# Designing a minibinder for a MarR family regulator

The target is a bacterial MarR family transcriptional regulator.

Target sequence: MSKRVADGGLDAWRSFLRAHAAVISKIERDLDEHGLVPLIWYDVLLAIQAAPGHRIRMSALADHLVLTRSGATRLIDKLETAKLVLRETADDDRRGAFATLTHAGRDALRRAWPVYARGINERFLAHLSQREVEIMASAFSRIREASQ

Starting binder: ETELEELIEVLKDIASLVERTTDKAQLEQYRAWLEMTKEFFDEVIEEEDYDPDDIEEFRELYEKIKKRLDELLA

This is the structural model for those sequences.
């Protein structure tokens, strides 16, 4: 703990913030220039598509996106208004809701996929070694778990 | 340019990424990217007609990457 602060921990913190902002800004620009959905919308569509049966409970979606429940609700409301996502209730239980993709939502995900995947590669992964990716994945997972 | 051409470019990126690592967790993530790209390819070619040369390029590259991933993850 104290050794990391003594070894430039505040510089690492600032570098993390700046690198994250820079990468996100460039991927958002890539998506916007191609007339594609904003990155945060894309993350929702991808989460639904990746879920078993291509549908996900609303509570699980909020956890997946690492958003507050109110933040996730507002985002899903926007996607539903845009006709990209539907809320559905279970046939025998009206208490739970699932999110699924409309045809337009799946089309939006498919069209954005190349820009998203190439953006992550070109702007993030291509600048890191195998060891750096391993260390980052482990360290950020540890930090995320501590913050839950 | 075309949706198929864009998917081919994703495969080229995956091919490069696969050769830059021996970490199995990373390779499994690239396998997931490969299979998602293949799923979209299957949809795209069912909905519209594309240049047969591009279709063959995608299929050849997909199989090459898949075989390589199977070897590395064995």
């Amino acid at each position: 703990m104290s050794k990391r602060v003594a070894d430039g921990g505040l510089d690492a913190w600032r570098s993390f913030l700046r690198a994250h902002a820079a990468v996100i800004s460039k991927i958002e620009r890539d998506l916007d220039e191609h007339g594609l959905v904003p990155l945060i919308w894309y993350d929702v569509l991808l989460a639904i598509q990746a879920a078993p049966g291509h549908r996900i409970r609303m509570s699980a979606l909020a956890d997946h996106l690492v958003l507050t429940r109110s933040g996730a609700t507002r985002l899903i409301d926007k996607l539903e208004t845009a006709k990209l996502v539907l809320r559905e209730t279970a046939d025998d239980d009206r208490r739970g809701a699932f999110a699924t993709l409309t045809h337009a939502g799946r089309d939006a995900l498919r069209r954005a996929w190349p820009v998203y995947a190439r953006g992550i590669n070109e702007r993030f992964l291509a600048h890191l070694s195998q060891r750096e990716v391993e260390i980052m994945a482990s360290a950020f997972s540890r930090i995320r778990e501590a913050s839950q | 340019e075309t949706e198929l051409e864009e998917l081919i470019e994703v495969l080229k990126d995956i091919a490069s990424l696969v050769e830059r690592t021996t970490d199995k967790a990373q390779l499994e993530q690239y396998r997931a990217w490969l299979e998602m790209t293949k799923e979209f390819f299957d949809e795209v070619i069912e909905e519209e007609d594309y240049d047969p040369d591009d279709i063959e390029e995608f299929r050849e590259l997909y199989e090459k990457i898949k075989k390589r991933l199977d070897e590395l993850l064995a």

Nothing here is measured: every structure and every effect on binding is a model's prediction.

## Polar contacts and the loop

Problem: Binder R20, in helix 1, hydrogen-bonds to the backbone of target L128. E43, in helix 2, forms salt bridges with target R106 and R110. Do R20K and E43R strengthen predicted binding over the incumbent, the best design so far?

Solution: No, predicted binding gets far weaker, and the model cannot place this candidate reliably. Putting arginine beside the target's arginines probably turns attraction into repulsion, though R20K may share the blame.

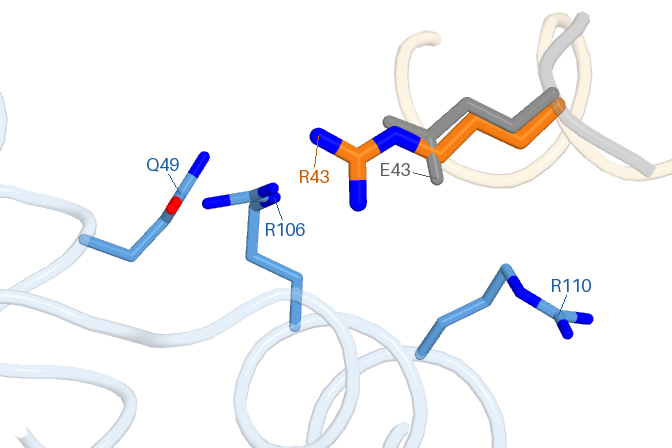
Binder mutation E43R near target Q49, R106 and R110, with the old side chain gray, the new one orange and target residues blue. The close-ups each come from a single predicted structure, whose polar contacts are dashed; the text goes by what most predictions agree on, which may be fewer bonds.

Problem: Helix 1's L17 rests on target N121 and L125, loop residue D23 lies against target Q130 and E134, and helix 2's E47 pairs with target R110. Do L17I, D23F and E47D reduce predicted binding?

Solution: Yes, they reduce it sharply in the model, leaving no dependable pose. A bulky ring may suit this polar patch poorly, and aspartate may fall short of target R110.

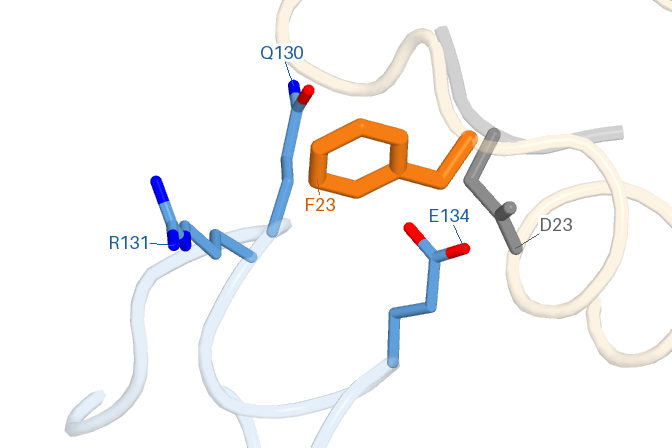
D23F near target Q130, R131 and E134.

## The two helical faces

Problem: Helix 1's V10 nestles against target P114, A117 and R118, while helix 2's M36 touches target L46 and W113. Consider V10W with M36L. Does the pair raise, lower or preserve predicted binding?

Solution: It lowers predicted binding greatly, and the docking is uncertain. Tryptophan is plausibly too large for valine's space, although the change at 36 could also matter.

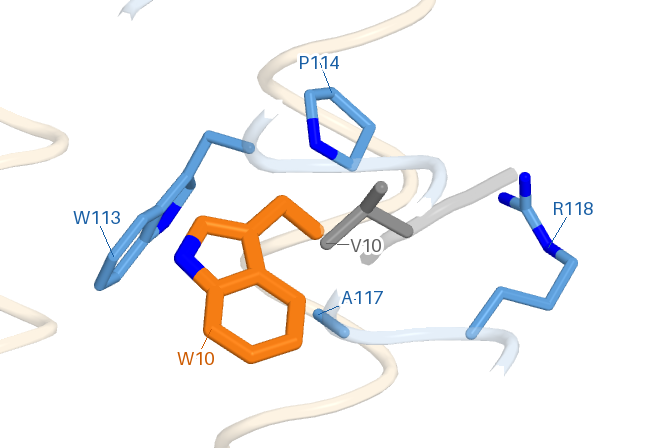
V10W beside target W113, P114, A117 and R118.

Problem: Helix 1's D13 pairs with target R118 and hydrogen-bonds to target N121. M36 meets target L46 and W113, and helix 2's V44 touches target R110. For D13E, M36V and V44Y together, which way does predicted binding move?

Solution: Downward: predicted binding deteriorates severely. Without a trustworthy pose, contacts cannot explain why, though valine has less reach than methionine and favors helices less.

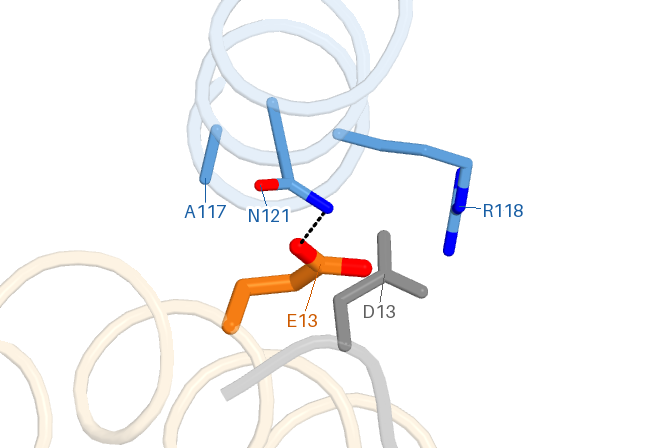
D13E near target A117, R118 and N121.

Problem: In helix 1, L7 only grazes target W113 and P114, and E9 leans on target R118. Does the L7F, E9A candidate show enhanced predicted affinity over the incumbent?

Solution: Yes, predicted affinity is enhanced, and both mutations carry forward. F7 settles against target R110 and P114, and A9 still touches target R118, although binder E3 loses its salt bridge to target R111. The ring probably fills space that leucine leaves open, but neither mutation is tested alone.

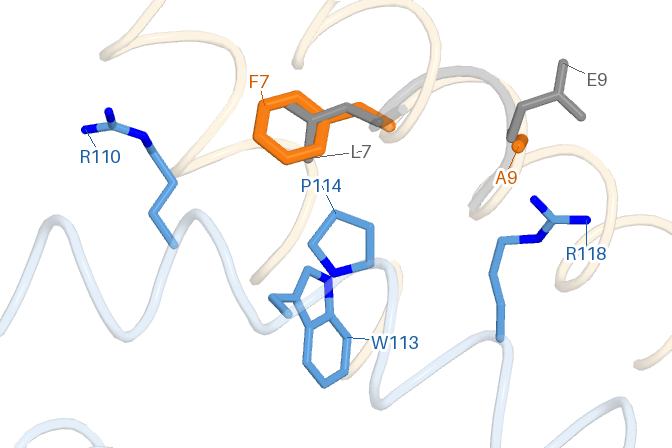
L7F and E9A with target R110, W113, P114 and R118.

Problem: In helix 2, F40 lies across target R106, L109, R110 and W113, and E43 pairs with target R106. Do F40L and E43D strengthen predicted binding?

Solution: No, predicted binding gets weaker. L40 no longer reaches target R106, though D43 keeps that salt bridge, and binder D13 loses its bridge to target R118. The smaller side chains may cover this patch less fully.

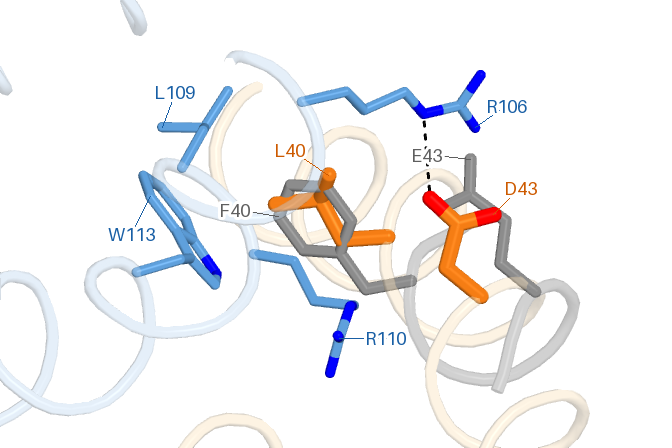
F40L and E43D with target R106, L109, R110 and W113.

Problem: Helix 1's E6 rests on target P114, and F40 again spans target R106, L109, R110 and W113. Do E6Q and F40L reduce predicted binding?

Solution: Yes, predicted binding falls steeply. Q6 still touches target P114, but L40 misses target R106 and L109. Binder F7 also leaves target R110, and M36 leaves target L46, suggesting looser packing across the interface.

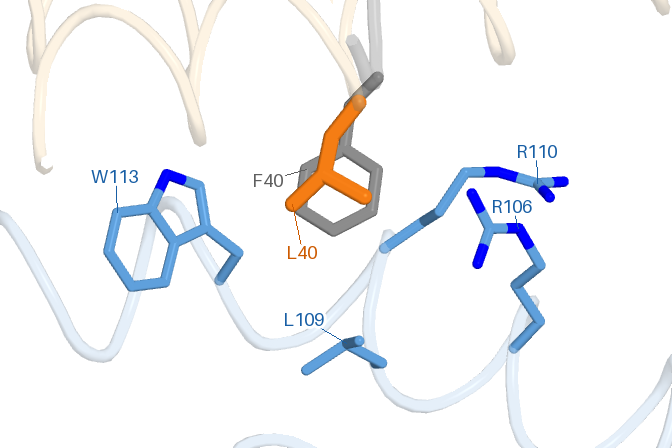
F40L beside target R106, L109, R110 and W113.

Problem: Along helix 2, M36 touches target L46 and W113, T37 hydrogen-bonds to target W113, and E47 now just brushes target R110. Consider M36F, T37S and E47K. Do they raise, lower or preserve predicted binding?

Solution: They lower it markedly in the model. F36 adds contacts with target Q49 and L109, S37 keeps the hydrogen bond, and K47 finds no lasting partner. Binder D13 loses its bridge to target R118, but the contacts do little to explain so large a fall.

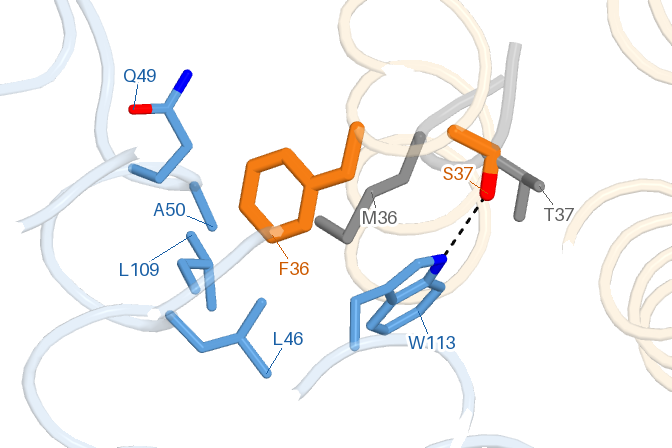
M36F and T37S with target L46, Q49, A50, L109 and W113.

Problem: Binder R20 bonds to the backbone of target L128, T37 bonds to target W113, and helix 2's E39 pairs with target R106. For R20T, T37S and E39D, which way does predicted binding move?

Solution: Far downward, with no reliable complex predicted. Every side chain shrinks, and threonine probably cannot span the distance that arginine covers to the target's backbone.

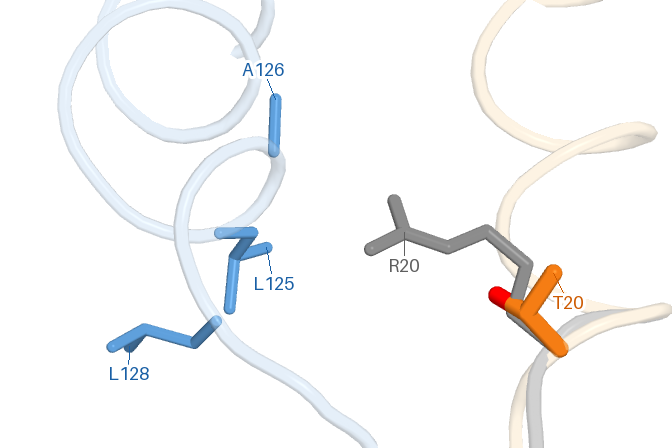
R20T, overlaid on the incumbent's pose, near target L125, A126 and L128.

Problem: Binder A9 touches target R118, D13 engages target R118 and N121, and E39 pairs with target R106. Does the A9S, D13A, E39Y candidate show enhanced predicted affinity?

Solution: No, predicted affinity is diminished. S9 only skims target R118, A13 target N121, and Y39 target Q49 and R106. Removing both carboxylates sacrifices salt bridges and the hydrogen bond to target N121, a likely source of the decline.

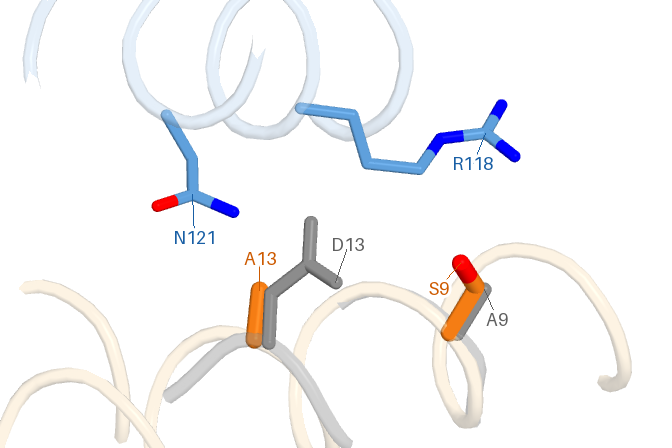
D13A and A9S near target R118 and N121.

## The charged rim and helix 2

Problem: Binder E6 rests on target P114, helix 2's A25 has no regular partner, and E47 brushes target R110. Do E6Q, A25K and E47K strengthen predicted binding?

Solution: Yes, they strengthen predicted binding, and this candidate becomes the incumbent. Q6 stays on target P114, K25 remains unengaged, and K47 forms a salt bridge with target D107 despite the nearby positive charge of target R110. Binder E1 replaces D13 as the salt-bridge partner of target R118, and T21 replaces T22 in bonding to target Q130. The K47 bridge may help, but E6Q and E47K both appear in earlier losing candidates, so context seems to matter.

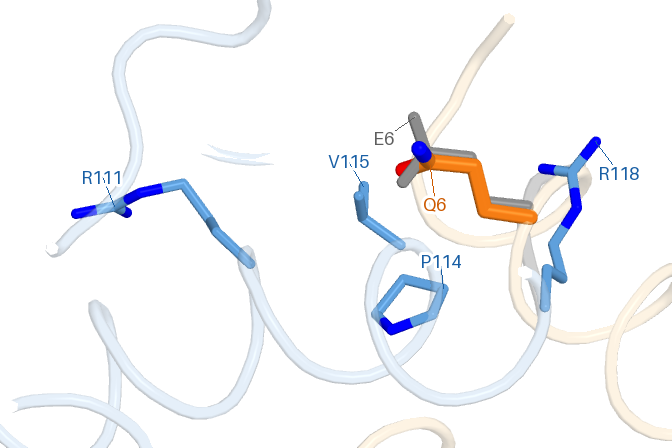
E6Q near target R111, P114, V115 and R118.

Problem: In this incumbent, F40 still covers target R106, L109, R110 and W113, and E43 pairs with target R106. Do F40L and E43D reduce predicted binding here?

Solution: No, predicted binding roughly holds, and the incumbent stays. L40 again loses target R106, while D43 keeps its salt bridge and touches target R110, though it sits near the like-charged target D107. A new hydrogen bond between binder E39 and target R106, involving backbone, may offset the earlier cost of this pair.

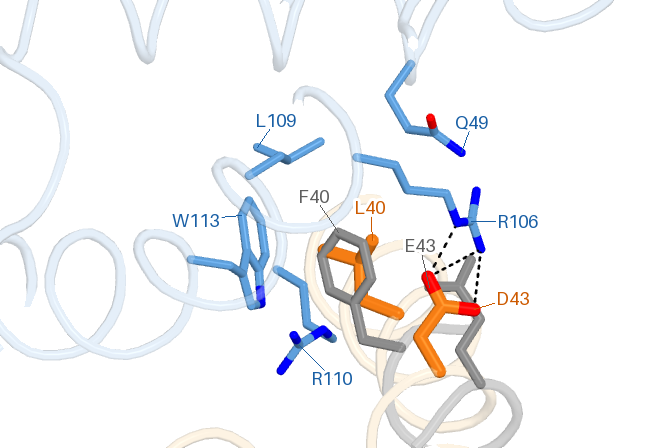
F40L and E43D with target Q49, R106, L109, R110 and W113.

Problem: Binder T37 bonds to target W113, E39 now bonds to target Q49, and E43 pairs with target R106. Consider T37S, E39M and E43D. Do they raise, lower or preserve predicted binding?

Solution: They lower predicted binding greatly. S37 and D43 keep their polar links, but M39 merely rests against target Q49 and R106. Binder M36 also loses target L46, and T21 its bond to target Q130. Methionine may be a poor match for such polar neighbors.

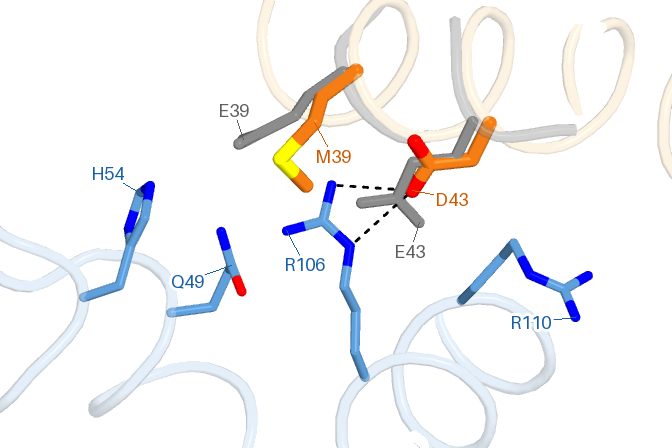
E39M and E43D near target Q49, H54, R106 and R110.

Problem: Binder M36 touches target L46 and W113, T37 bonds to target W113, and K47 pairs with target D107. For M36F, T37S and K47E, which way does predicted binding move?

Solution: Downward: predicted binding deteriorates sharply. F36 adds target Q49, S37 keeps its bond, and E47 pairs with target R110 while facing the like charge of target D107. M36F with T37S now fares badly with either charge at 47, which casts suspicion on that pair without separating its members.

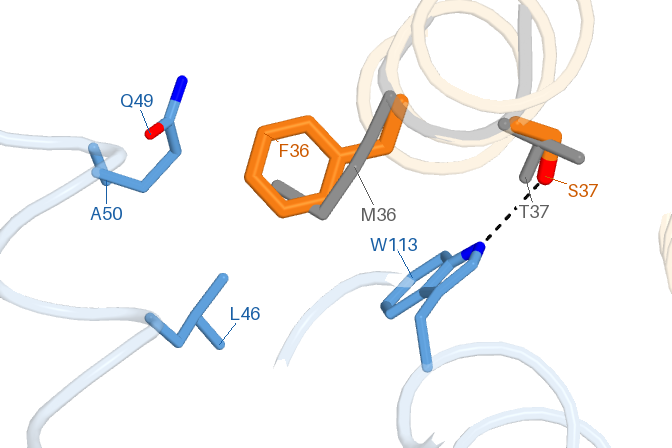
M36F and T37S with target L46, Q49, A50 and W113.

## Helix 1 beside target R118

Problem: Binder A9 touches target R118, and V10 sits against target P114, A117 and R118. Does the A9R, V10M candidate show enhanced predicted affinity?

Solution: No, predicted affinity is much diminished. R9 brings positive charge up against target R118, and M10 trades that residue for target W113. Both repulsion and displaced packing are plausible causes.

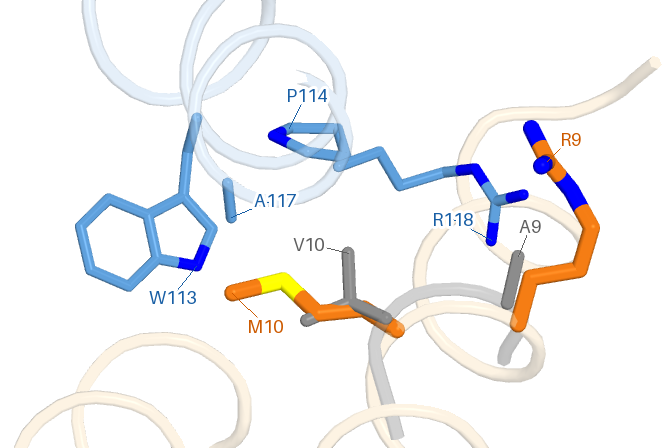
V10M and A9R with target W113, P114, A117 and R118.

Problem: Binder V10 has those same neighbors, and loop residue T21 hydrogen-bonds to target Q130. Do V10M and T21W strengthen predicted binding?

Solution: No, predicted binding gets far weaker. M10 again shifts from target R118 to W113, and W21 lies along target S129, Q130 and V133 without threonine's hydrogen bond. Binder A9 loses target R118, and L17 loses target L125. Every larger residue tried at 10 accompanies a steep fall, suggesting a tight site.

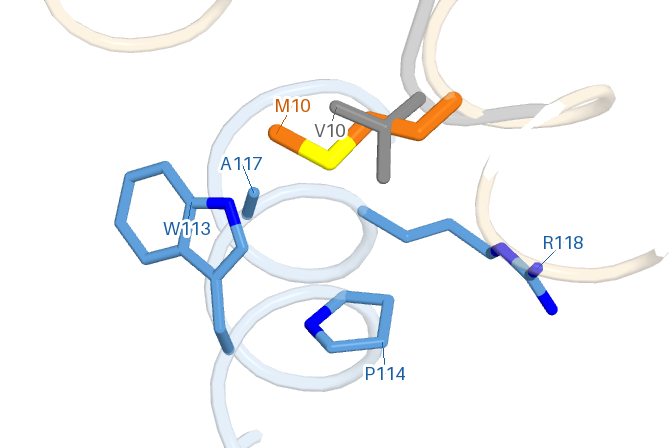
V10M beside target W113, P114, A117 and R118.

## The whole interface

The best design carries E6Q, L7F, E9A, A25K and E47K. Its predicted binding is far better than the starting binder's, and its interface is modelled with confidence.

Final binder: ETELEQFIAVLKDIASLVERTTDKKQLEQYRAWLEMTKEFFDEVIEKEDYDPDDIEEFRELYEKIKKRLDELLA

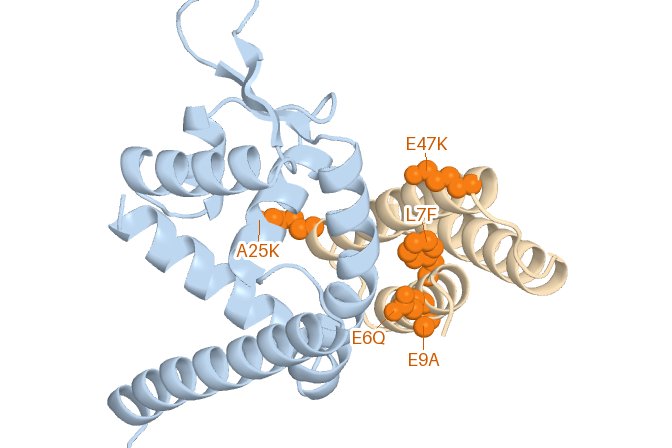
The final complex, with the target pale blue, the binder pale orange and the side chains that differ from the start as orange spheres.

The predictions favor a nonpolar core around target W113 and P114: an aromatic ring at binder position 7, compact valine at 10 and flexible methionine at 36, alongside W33, which is never varied. Phenylalanine is the safer choice at 40, though leucine is tolerated in one setting.

Around that core, they favor hydrogen-bonding side chains: binder D13 for target N121, R20 for the backbone of target L128, T21 for target Q130, T37 for target W113 and E39 for target Q49. An acid at binder position 43 suits target R106, and lysine at 47 can reach target D107.

They disfavor arginine at binder positions 9 and 43, extra bulk at 10, replacing M36, trimming T37 to serine, and swapping polar contacts for hydrophobic ones. Because every candidate combines mutations, each single-position preference remains an inference.